# Tuning a minibinder against a Clostridium Spo0A homolog

The target was a stage 0 sporulation protein A homolog from Clostridium, possibly just one domain of it. The site spanned an exposed strand, a neighboring helix and nearby loops, including the N-terminus.

Target sequence: MKKKILVVDDSSYMRMFLTKIIKKTDKYLVFDAPEKDYAIDVFNTVKPDIVTLDLDISENRWGGMEVLTEMIKINPETVVIIITASGDESIKEECMKLGAKNYIKKPVDTGVLLKTIEQYL

Starting binder, 71 residues: SEEKEEIVAELVAEGKKEGVSDSTIALRIYAVLIKMDPSSPQLKELEKAFENDPQAQKLKARLLETIKASQ

In silico complex, binder last:
């Protein structure tokens, strides 16, 4: 069965951009969500193998960390790749401590994204 | 096709092991199948299984929206 990837970002442009990059490989089924509640609903429904997660999916930067924490709690084996504009090393450290597998700073390089996804499959 | 049949069988088996409702299993199959084959007649039968679940309807609407946007 094709591996499933969930893209979580509140920017419709970013969701479309990431979805197009990933779908172009023809290797994956791609789902997206613009905010926490839908992201958790989709996660529980499709059980994605990889999640790309923006930290700022709500009016505060902790919304993305809540999503990360909850997804890891539901399934500790889930691969969560953080993709965000923040370069703050302390935020990166916190995400990795919470169970994120990787952290990519925006703007997203297509090759880096695809390599990172393949690394965990 | 064989790929679709394998996926359906796997999702049914997973759902039964997990103890979730038939409507939840149908929604899971729907979510995957619509990405693989949006013209499948099986989608209409799956919709009937969760038609009275407002949360499932909300997720269905979202799935359809993302499919239209990516075409």
């Amino acid at each position: 069965m094709k591996k499933k990837i969930l893209v979580v970002d509140d920017s419709s442009y970013m969701r479309m951009f990431l979805t197009k990059i990933i779908k172009k490989t023809d290797k994956y089924l791609v789902f997206d969500a613009p905010e926490k509640d839908y992201a958790i609903d989709v996660f529980n429904t499709v059980k994605p193998d990889i999640v790309t997660l923006d930290l700022d999916i709500s009016e505060n930067r902790w919304g993305g960390m809540e999503v990360l924490t909850e997804m890891i709690k539901i399934n500790p084996e889930t691969v969560v790749i953080i993709i965000t504009a923040s370069g703050d090393e302390s935020i990166k450290e916190e995400c990795m401590k919470l169970g994120a597998k990787n952290y990519i700073k925006k703007p997203v390089d297509t090759g880096v994204l695809l390599k990172t996804i393949e690394q965990y499959l | 096709s064989e790929e679709k049949e394998e996926i359906v069988a796997e999702l049914v088996a997973e759902g039964k092991k997990e103890g979730v409702s038939d409507s939840t299993i149908a929604l899971r199959i729907y979510a995957v199948l619509i990405k693989m084959d949006p013209s499948s007649p099986q989608l209409k039968e799956l919709e009937k299984a969760f038609e009275n679940d407002p949360q499932a309807q909300k997720l269905k609407a979202r799935l359809l929206e993302t499919i239209k946007a990516s075409q």

All structures and outcomes here were computed, not measured. Each step was compared with the parent sequence, meaning the best design up to that point.

## Step 1: Arg28→Tyr, Lys58→Leu, Ser70→Glu

Binder Arg28, in helix 2, rested against target Thr45, near the like-charged Lys47. In helix 4, Lys58 grazed target Tyr38 and Ser70 hydrogen-bonded to target Lys23. Predicted binding was weaker with these changes. The variant could not be placed reliably, so its contacts offered no explanation.

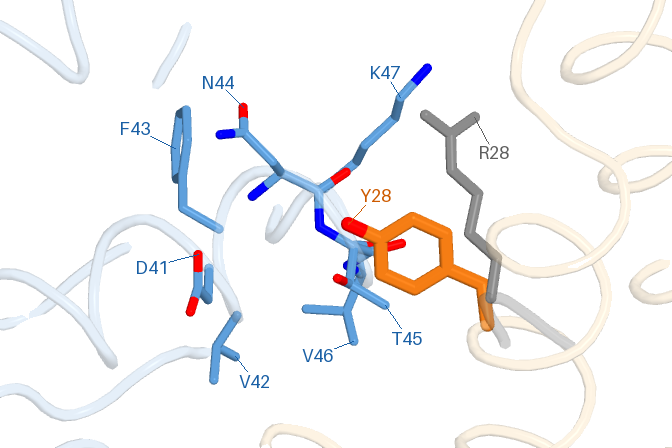
Arg28→Tyr overlaid on the parent's pose near Thr45 and Lys47, with the old side chain gray, the new one orange and target residues blue. In every panel, a dashed line is a polar contact in that particular model; a bond that most other predictions lack is treated as absent in the text.

## Step 2: Arg28→Lys

This change kept the positive charge beside target Thr45 and Lys47. It was predicted to diminish binding, and the pose was uncertain. Charge alone apparently did not suffice, so arginine's reach or flat guanidinium group may have mattered.

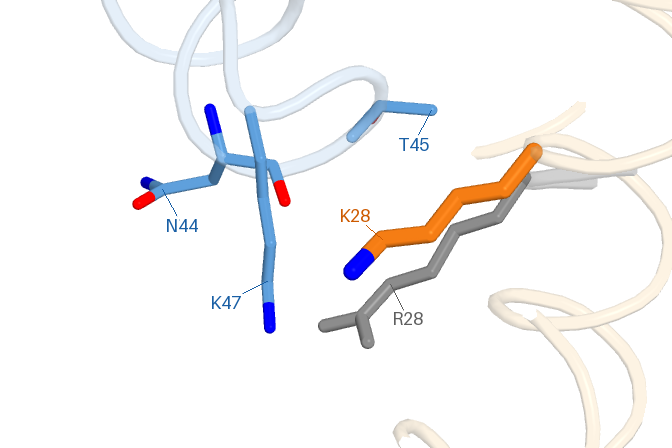
Arg28→Lys overlaid on the parent's pose beside target Asn44, Thr45 and Lys47.

## Step 3: Glu10→Leu, Lys35→Arg, Arg62→Asn

Binder Glu10, in helix 1, brushed target Met1. Lys35, in helix 2, hydrogen-bonded to the target's Val30 backbone and lay against its Phe31. Arg62, in helix 4, formed a salt bridge with target Asp32 and touched Pro34, close to the like-charged Arg15.

The variant was expected to be a weaker binder. No dependable pose emerged, leaving the loss of the salt bridge as only one possible cause.

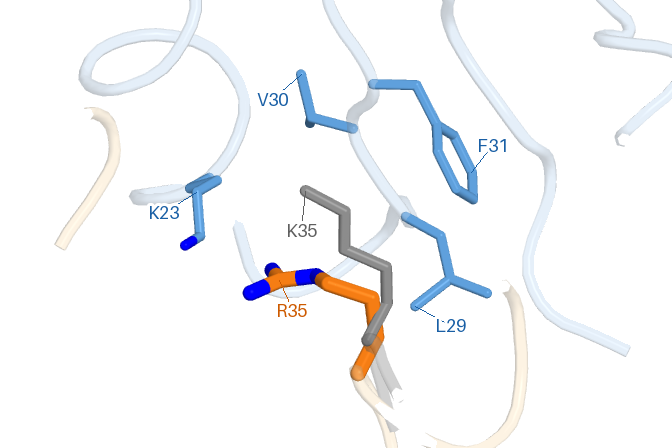
Lys35→Arg overlaid on the parent's pose near target Val30 and Phe31.

## Step 4: Lys35→Tyr, Arg62→Lys, Ala69→Ser

Binder Lys35 and Arg62 both contacted the target strand, while Ala69 had no consistent partner. Predicted binding was weaker, again without a trustworthy pose. Tyrosine may have suited the target's Val30 backbone poorly, but its effect could not be separated from the others.

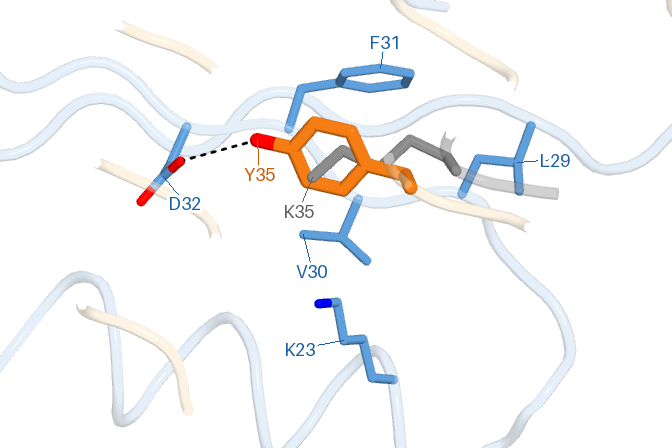
Lys35→Tyr beside target Leu29, Val30 and Phe31.

## Step 5: Arg28→Gln

Glutamine took the charge off the binder residue lying on target Thr45 near Lys47. This was predicted to diminish binding, and the binder's placement was unclear. Any relief from repulsion seemed too small to make up for losing arginine.

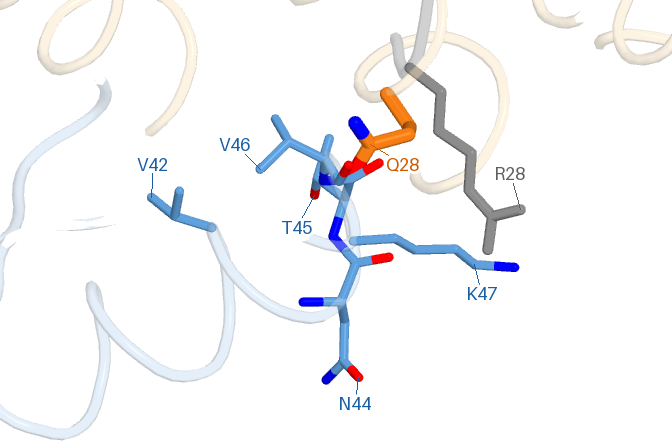
Arg28→Gln overlaid on the parent's pose near target Thr45, Val46 and Lys47.

## Step 6: Leu27→Asp, Arg62→Tyr

Binder Leu27, in helix 2, touched target Thr45, and Arg62 paired with target Asp32. The result was expected to be a weaker binder. With no reliable pose, I could only suspect the charge introduced at a nonpolar contact, the missing ion pair, or both.

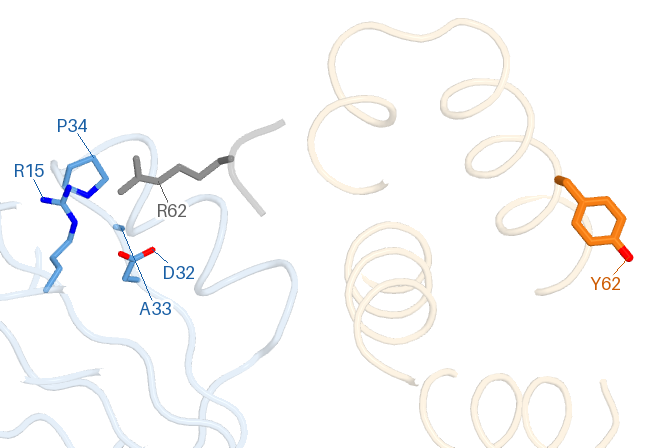
Arg62→Tyr overlaid on the parent's pose near target Arg15, Asp32 and Pro34.

## Step 7: Leu59→Phe

Binder Leu59, in helix 4, sat against Val42 and Thr45 on the target helix. Predicted binding was much stronger with phenylalanine, and this variant became the parent sequence.

The ring kept both partners and also reached target Tyr38 and Asp41. Elsewhere, binder Arg62 left target Pro34 and gained a salt bridge to Glu35. Binder Leu63 made a backbone hydrogen bond with target Tyr38, which binder Thr66 now touched too. The broader side chain probably covered the target helix better and reseated helix 4.

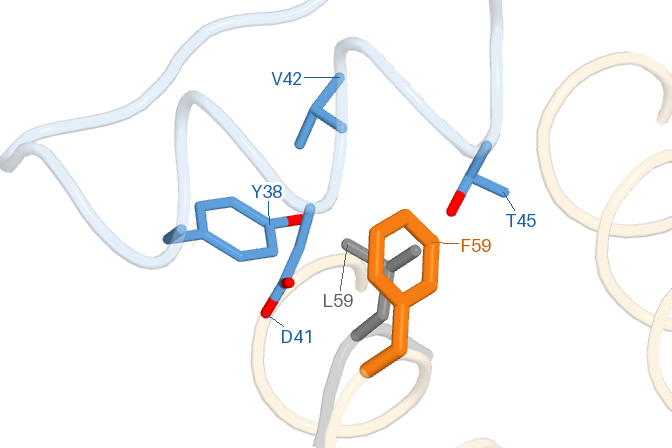
Leu59→Phe against target Tyr38, Asp41, Val42 and Thr45.

## Step 8: Glu14→Lys, Glu18→Asp, Arg62→Asn

In binder helix 1, Glu14 skimmed target Lys47 and Glu18 formed a salt bridge with it. Binder Arg62 paired with target Glu35 and leaned on Tyr38. These changes were predicted to diminish binding sharply.

Lys14 had no lasting contact, the shorter Asp18 hardly reached target Lys47, and Asn62 retained only target Tyr38. The lost salt bridges were the likely cost, though their shares were unknown.

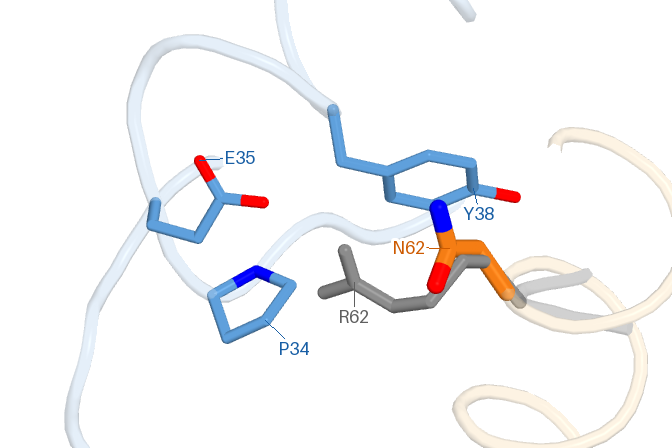
Arg62→Asn near target Pro34, Glu35 and Tyr38.

## Step 9: Lys35→Gln

Binder Lys35 donated a hydrogen bond to the target's Val30 backbone and lay on its Phe31. With glutamine, the design was expected to be a much weaker binder. Both interactions persisted, so the contacts did not explain the drop. A charged donor may have served better in this parent.

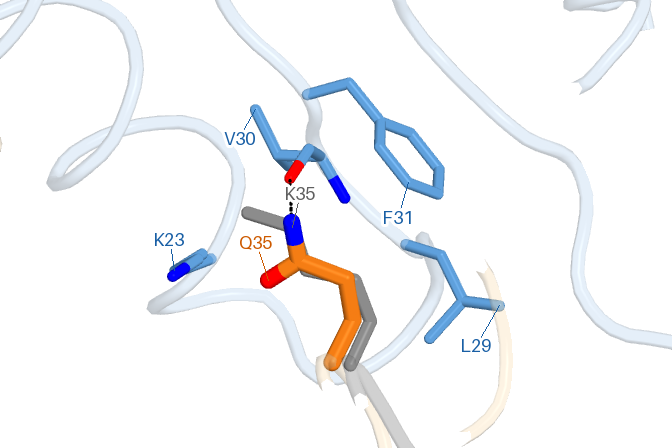
Lys35→Gln beside target Val30 and Phe31.

## Step 10: Arg28→Glu, Phe59→Lys, Leu63→Phe

Binder Arg28 and Phe59 met the target helix around Thr45, while Leu63 contacted target Phe31 and Tyr38. Predicted binding was far weaker, and the pose was unresolved. Putting lysine over target Val42 plausibly hurt, and any attraction between binder Glu28 and target Lys47 did not rescue the combination.

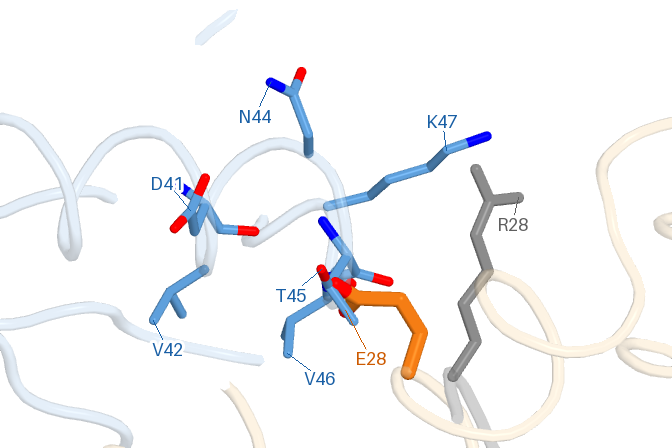
Arg28→Glu overlaid on the parent's pose near target Thr45 and Lys47.

## Step 11: Ala31→Val, Lys35→Gln

Binder Ala31, in helix 2, lightly touched target Phe31, Thr45 and Val46, a turn away from Lys35 and its bond to the target strand. The pair was predicted to diminish binding greatly.

Val31 pressed on target Phe31 and Thr45, Gln35 lacked the backbone hydrogen bond, and binder Leu27 lost target Thr45. Valine may have wedged the surfaces apart, but Gln35 alone had already brought a large predicted loss.

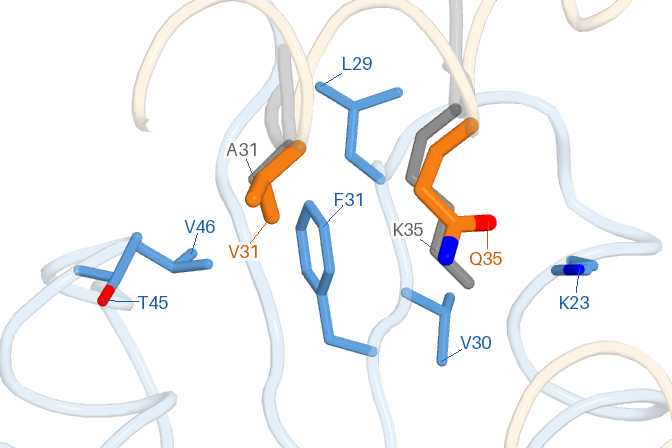
Lys35→Gln and Ala31→Val near target Val30, Phe31, Thr45 and Val46.

## Step 12: Arg28→Phe, Lys35→Ile, Leu63→Tyr

These binder positions had contacted target Thr45, the Val30–Phe31 stretch, and Phe31 and Tyr38, respectively. The variant was expected to be a far weaker binder and had no credible placement. Isoleucine's side chain cannot hydrogen-bond, and the rings added bulk, but no single cause could be identified.

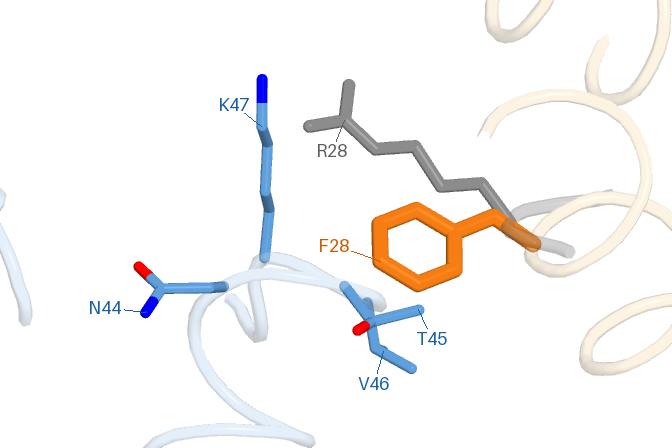
Arg28→Phe overlaid on the parent's pose beside target Thr45 and Lys47.

## Step 13: Ile7→Thr, Lys35→Gln, Thr66→His

Binder Ile7, in helix 1, touched target Met1. Lys35 held the target strand, and Thr66, in helix 4, rested on target Tyr38. Together the changes were predicted to boost binding, and all three passed into the parent sequence.

His66 hydrogen-bonded to both the backbone and side chain of target Asp32, while nestling against Pro34 and Tyr38. Thr7 kept target Met1, and Gln35 kept only target Phe31. Binder Glu3 gained a salt bridge to target Lys2, and binder Glu10 lay against target Met1 and hydrogen-bonded to its backbone. Binder Leu63 lost its hydrogen bond to target Tyr38.

Histidine, a ring that also hydrogen-bonds, seemed a good match for this mixed patch, though it was not tested alone. Gln35 may simply have been tolerated in this new setting.

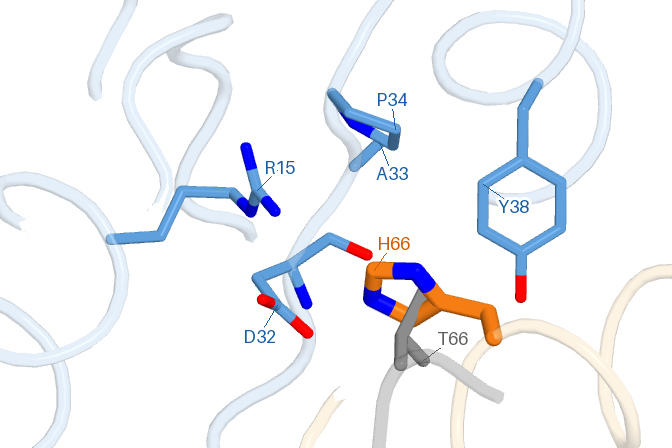
Thr66→His beside target Asp32, Pro34 and Tyr38.

## Step 14: Ala31→Leu

Binder Ala31 made only glancing contact with target Phe31, Thr45 and Val46. Predicted binding was much weaker after it was enlarged.

Leucine fully engaged those residues, and binder Arg62 gained contact with target Asp37 and a salt bridge to Asp41. However, binder Arg28 lost its contact with target Lys47, and binder Met36 lost target Leu29. As with valine, extra bulk here probably displaced helix 2.

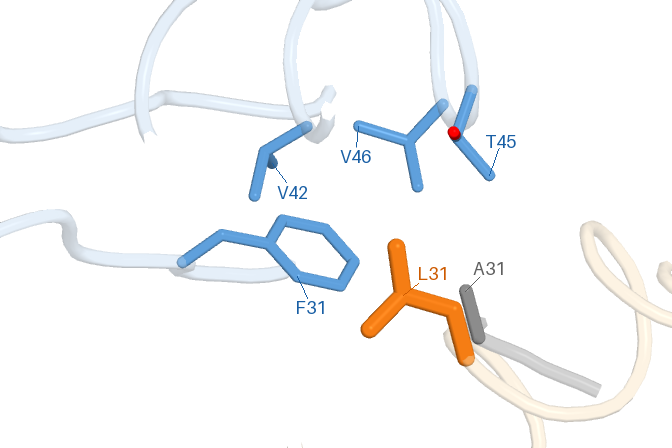
Ala31→Leu among target Phe31, Val42, Thr45 and Val46.

## Step 15: Arg28→Phe, His66→Arg

In this parent, binder Arg28 hydrogen-bonded to the target's Thr45 backbone and lay along Lys47, while His66 gripped target Asp32. Replacing both was predicted to diminish binding severely. The pose was uncertain, but losing either residue's hydrogen bonding could have contributed.

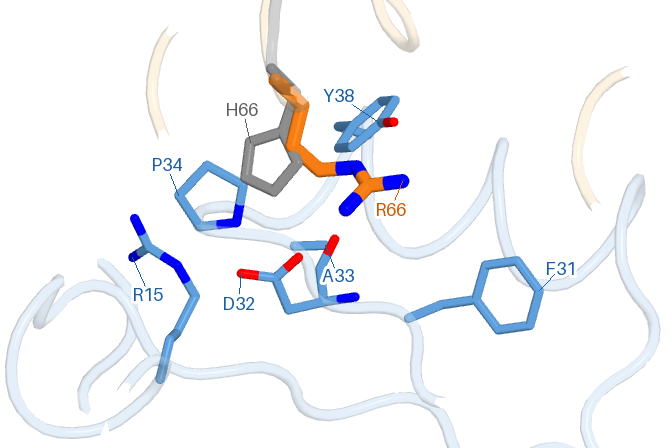
His66→Arg overlaid on the parent's pose near target Arg15, Asp32 and Tyr38.

## Step 16: Glu3→Ile, Phe59→Ala

Binder Glu3, in helix 1, paired with target Lys2, and Phe59 covered target Asp41, Val42 and Thr45. This variant was expected to be a much weaker binder. It could not be positioned with confidence, though removing both an ion pair and the ring offered a plausible reason.

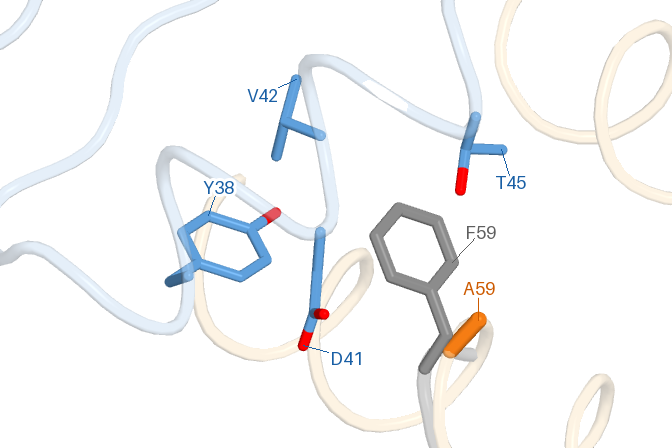
Phe59→Ala overlaid on the parent's pose near target Asp41, Val42 and Thr45.

## Step 17: Thr7→Leu, Phe59→Leu

Binder Thr7 touched target Met1, and Phe59 lay across the target helix. Predicted binding was far weaker with leucine at both positions.

Leu7 still met target Met1, while Leu59 reached target Asp41 and Thr45 but missed Val42. Binder Glu10 and Arg28 lost their hydrogen bonds to the target backbone, and binder Leu11 lost target Met1. This fitted the preference for phenylalanine in step 7, although Leu7 may also have contributed.

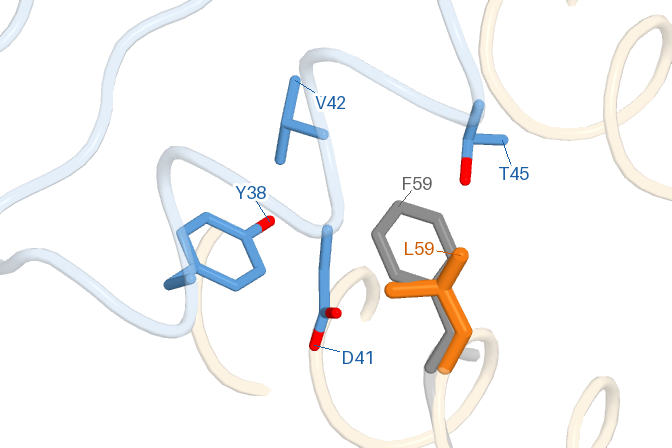
Phe59→Leu against target Tyr38, Asp41, Val42 and Thr45.

## Step 18: Leu63→Met, Ser70→Asn

By now, binder Leu63 only grazed target Tyr38, and Ser70 scarcely reached target Asp32. The two changes were predicted to boost binding and were kept.

Met63 settled against target Tyr38 and Asn70 hydrogen-bonded to target Asp32, while binder Arg28 lost its bond to the target's Thr45 backbone and its contact with Lys47. Slightly longer side chains probably closed gaps along helix 4, but neither change was isolated.

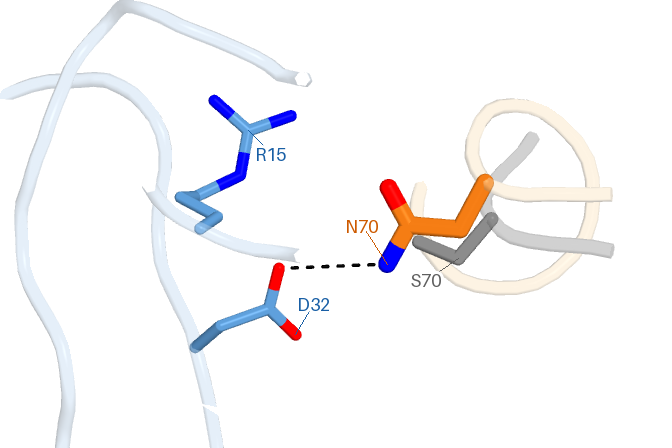
Ser70→Asn near target Arg15 and Asp32.

## The resulting design

The best design came from step 18 and carried Ile7→Thr, Lys35→Gln, Leu59→Phe, Leu63→Met, Thr66→His and Ser70→Asn. It was expected to be a much stronger binder than the start, and its interface was modelled with confidence.

Final sequence: SEEKEETVAELVAEGKKEGVSDSTIALRIYAVLIQMDPSSPQLKELEKAFENDPQAQKFKARMLEHIKANQ

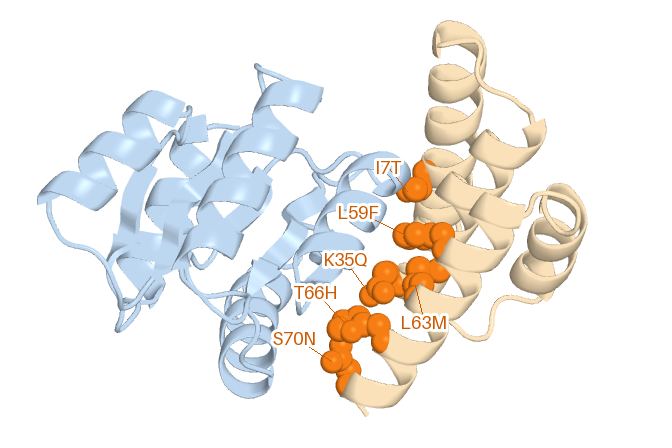
The final complex, with the target pale blue, the binder pale orange and side chains that differ from the start as orange spheres.

## What this target wanted

The predictions favored a close fit along binder helix 4. The clearest preference was for aromatic Phe59 over target Asp41, Val42 and Thr45. With evidence only from combined changes, they also favored flexible, nonpolar Met63 on target Tyr38, and hydrogen-bonding His66 and Asn70 at target Asp32.

The best model retained salt bridges from binder Glu3, Glu18 and Arg62 to target Lys2, Lys47 and Glu35, respectively. Binder Thr7, Glu10 and Leu11 surrounded target Met1. In helix 2, Leu27 and Arg28 met target Thr45, Val32 and Gln35 met target Phe31, and Met36 met target Leu29. Glutamine at binder position 35 was not an improvement by itself.

The predictions argued against enlarging binder Ala31, giving up the ring at 59, or stripping the salt bridges. They also favored keeping binder Arg28 despite nearby target Lys47, since every variant that replaced it was predicted to bind more weakly.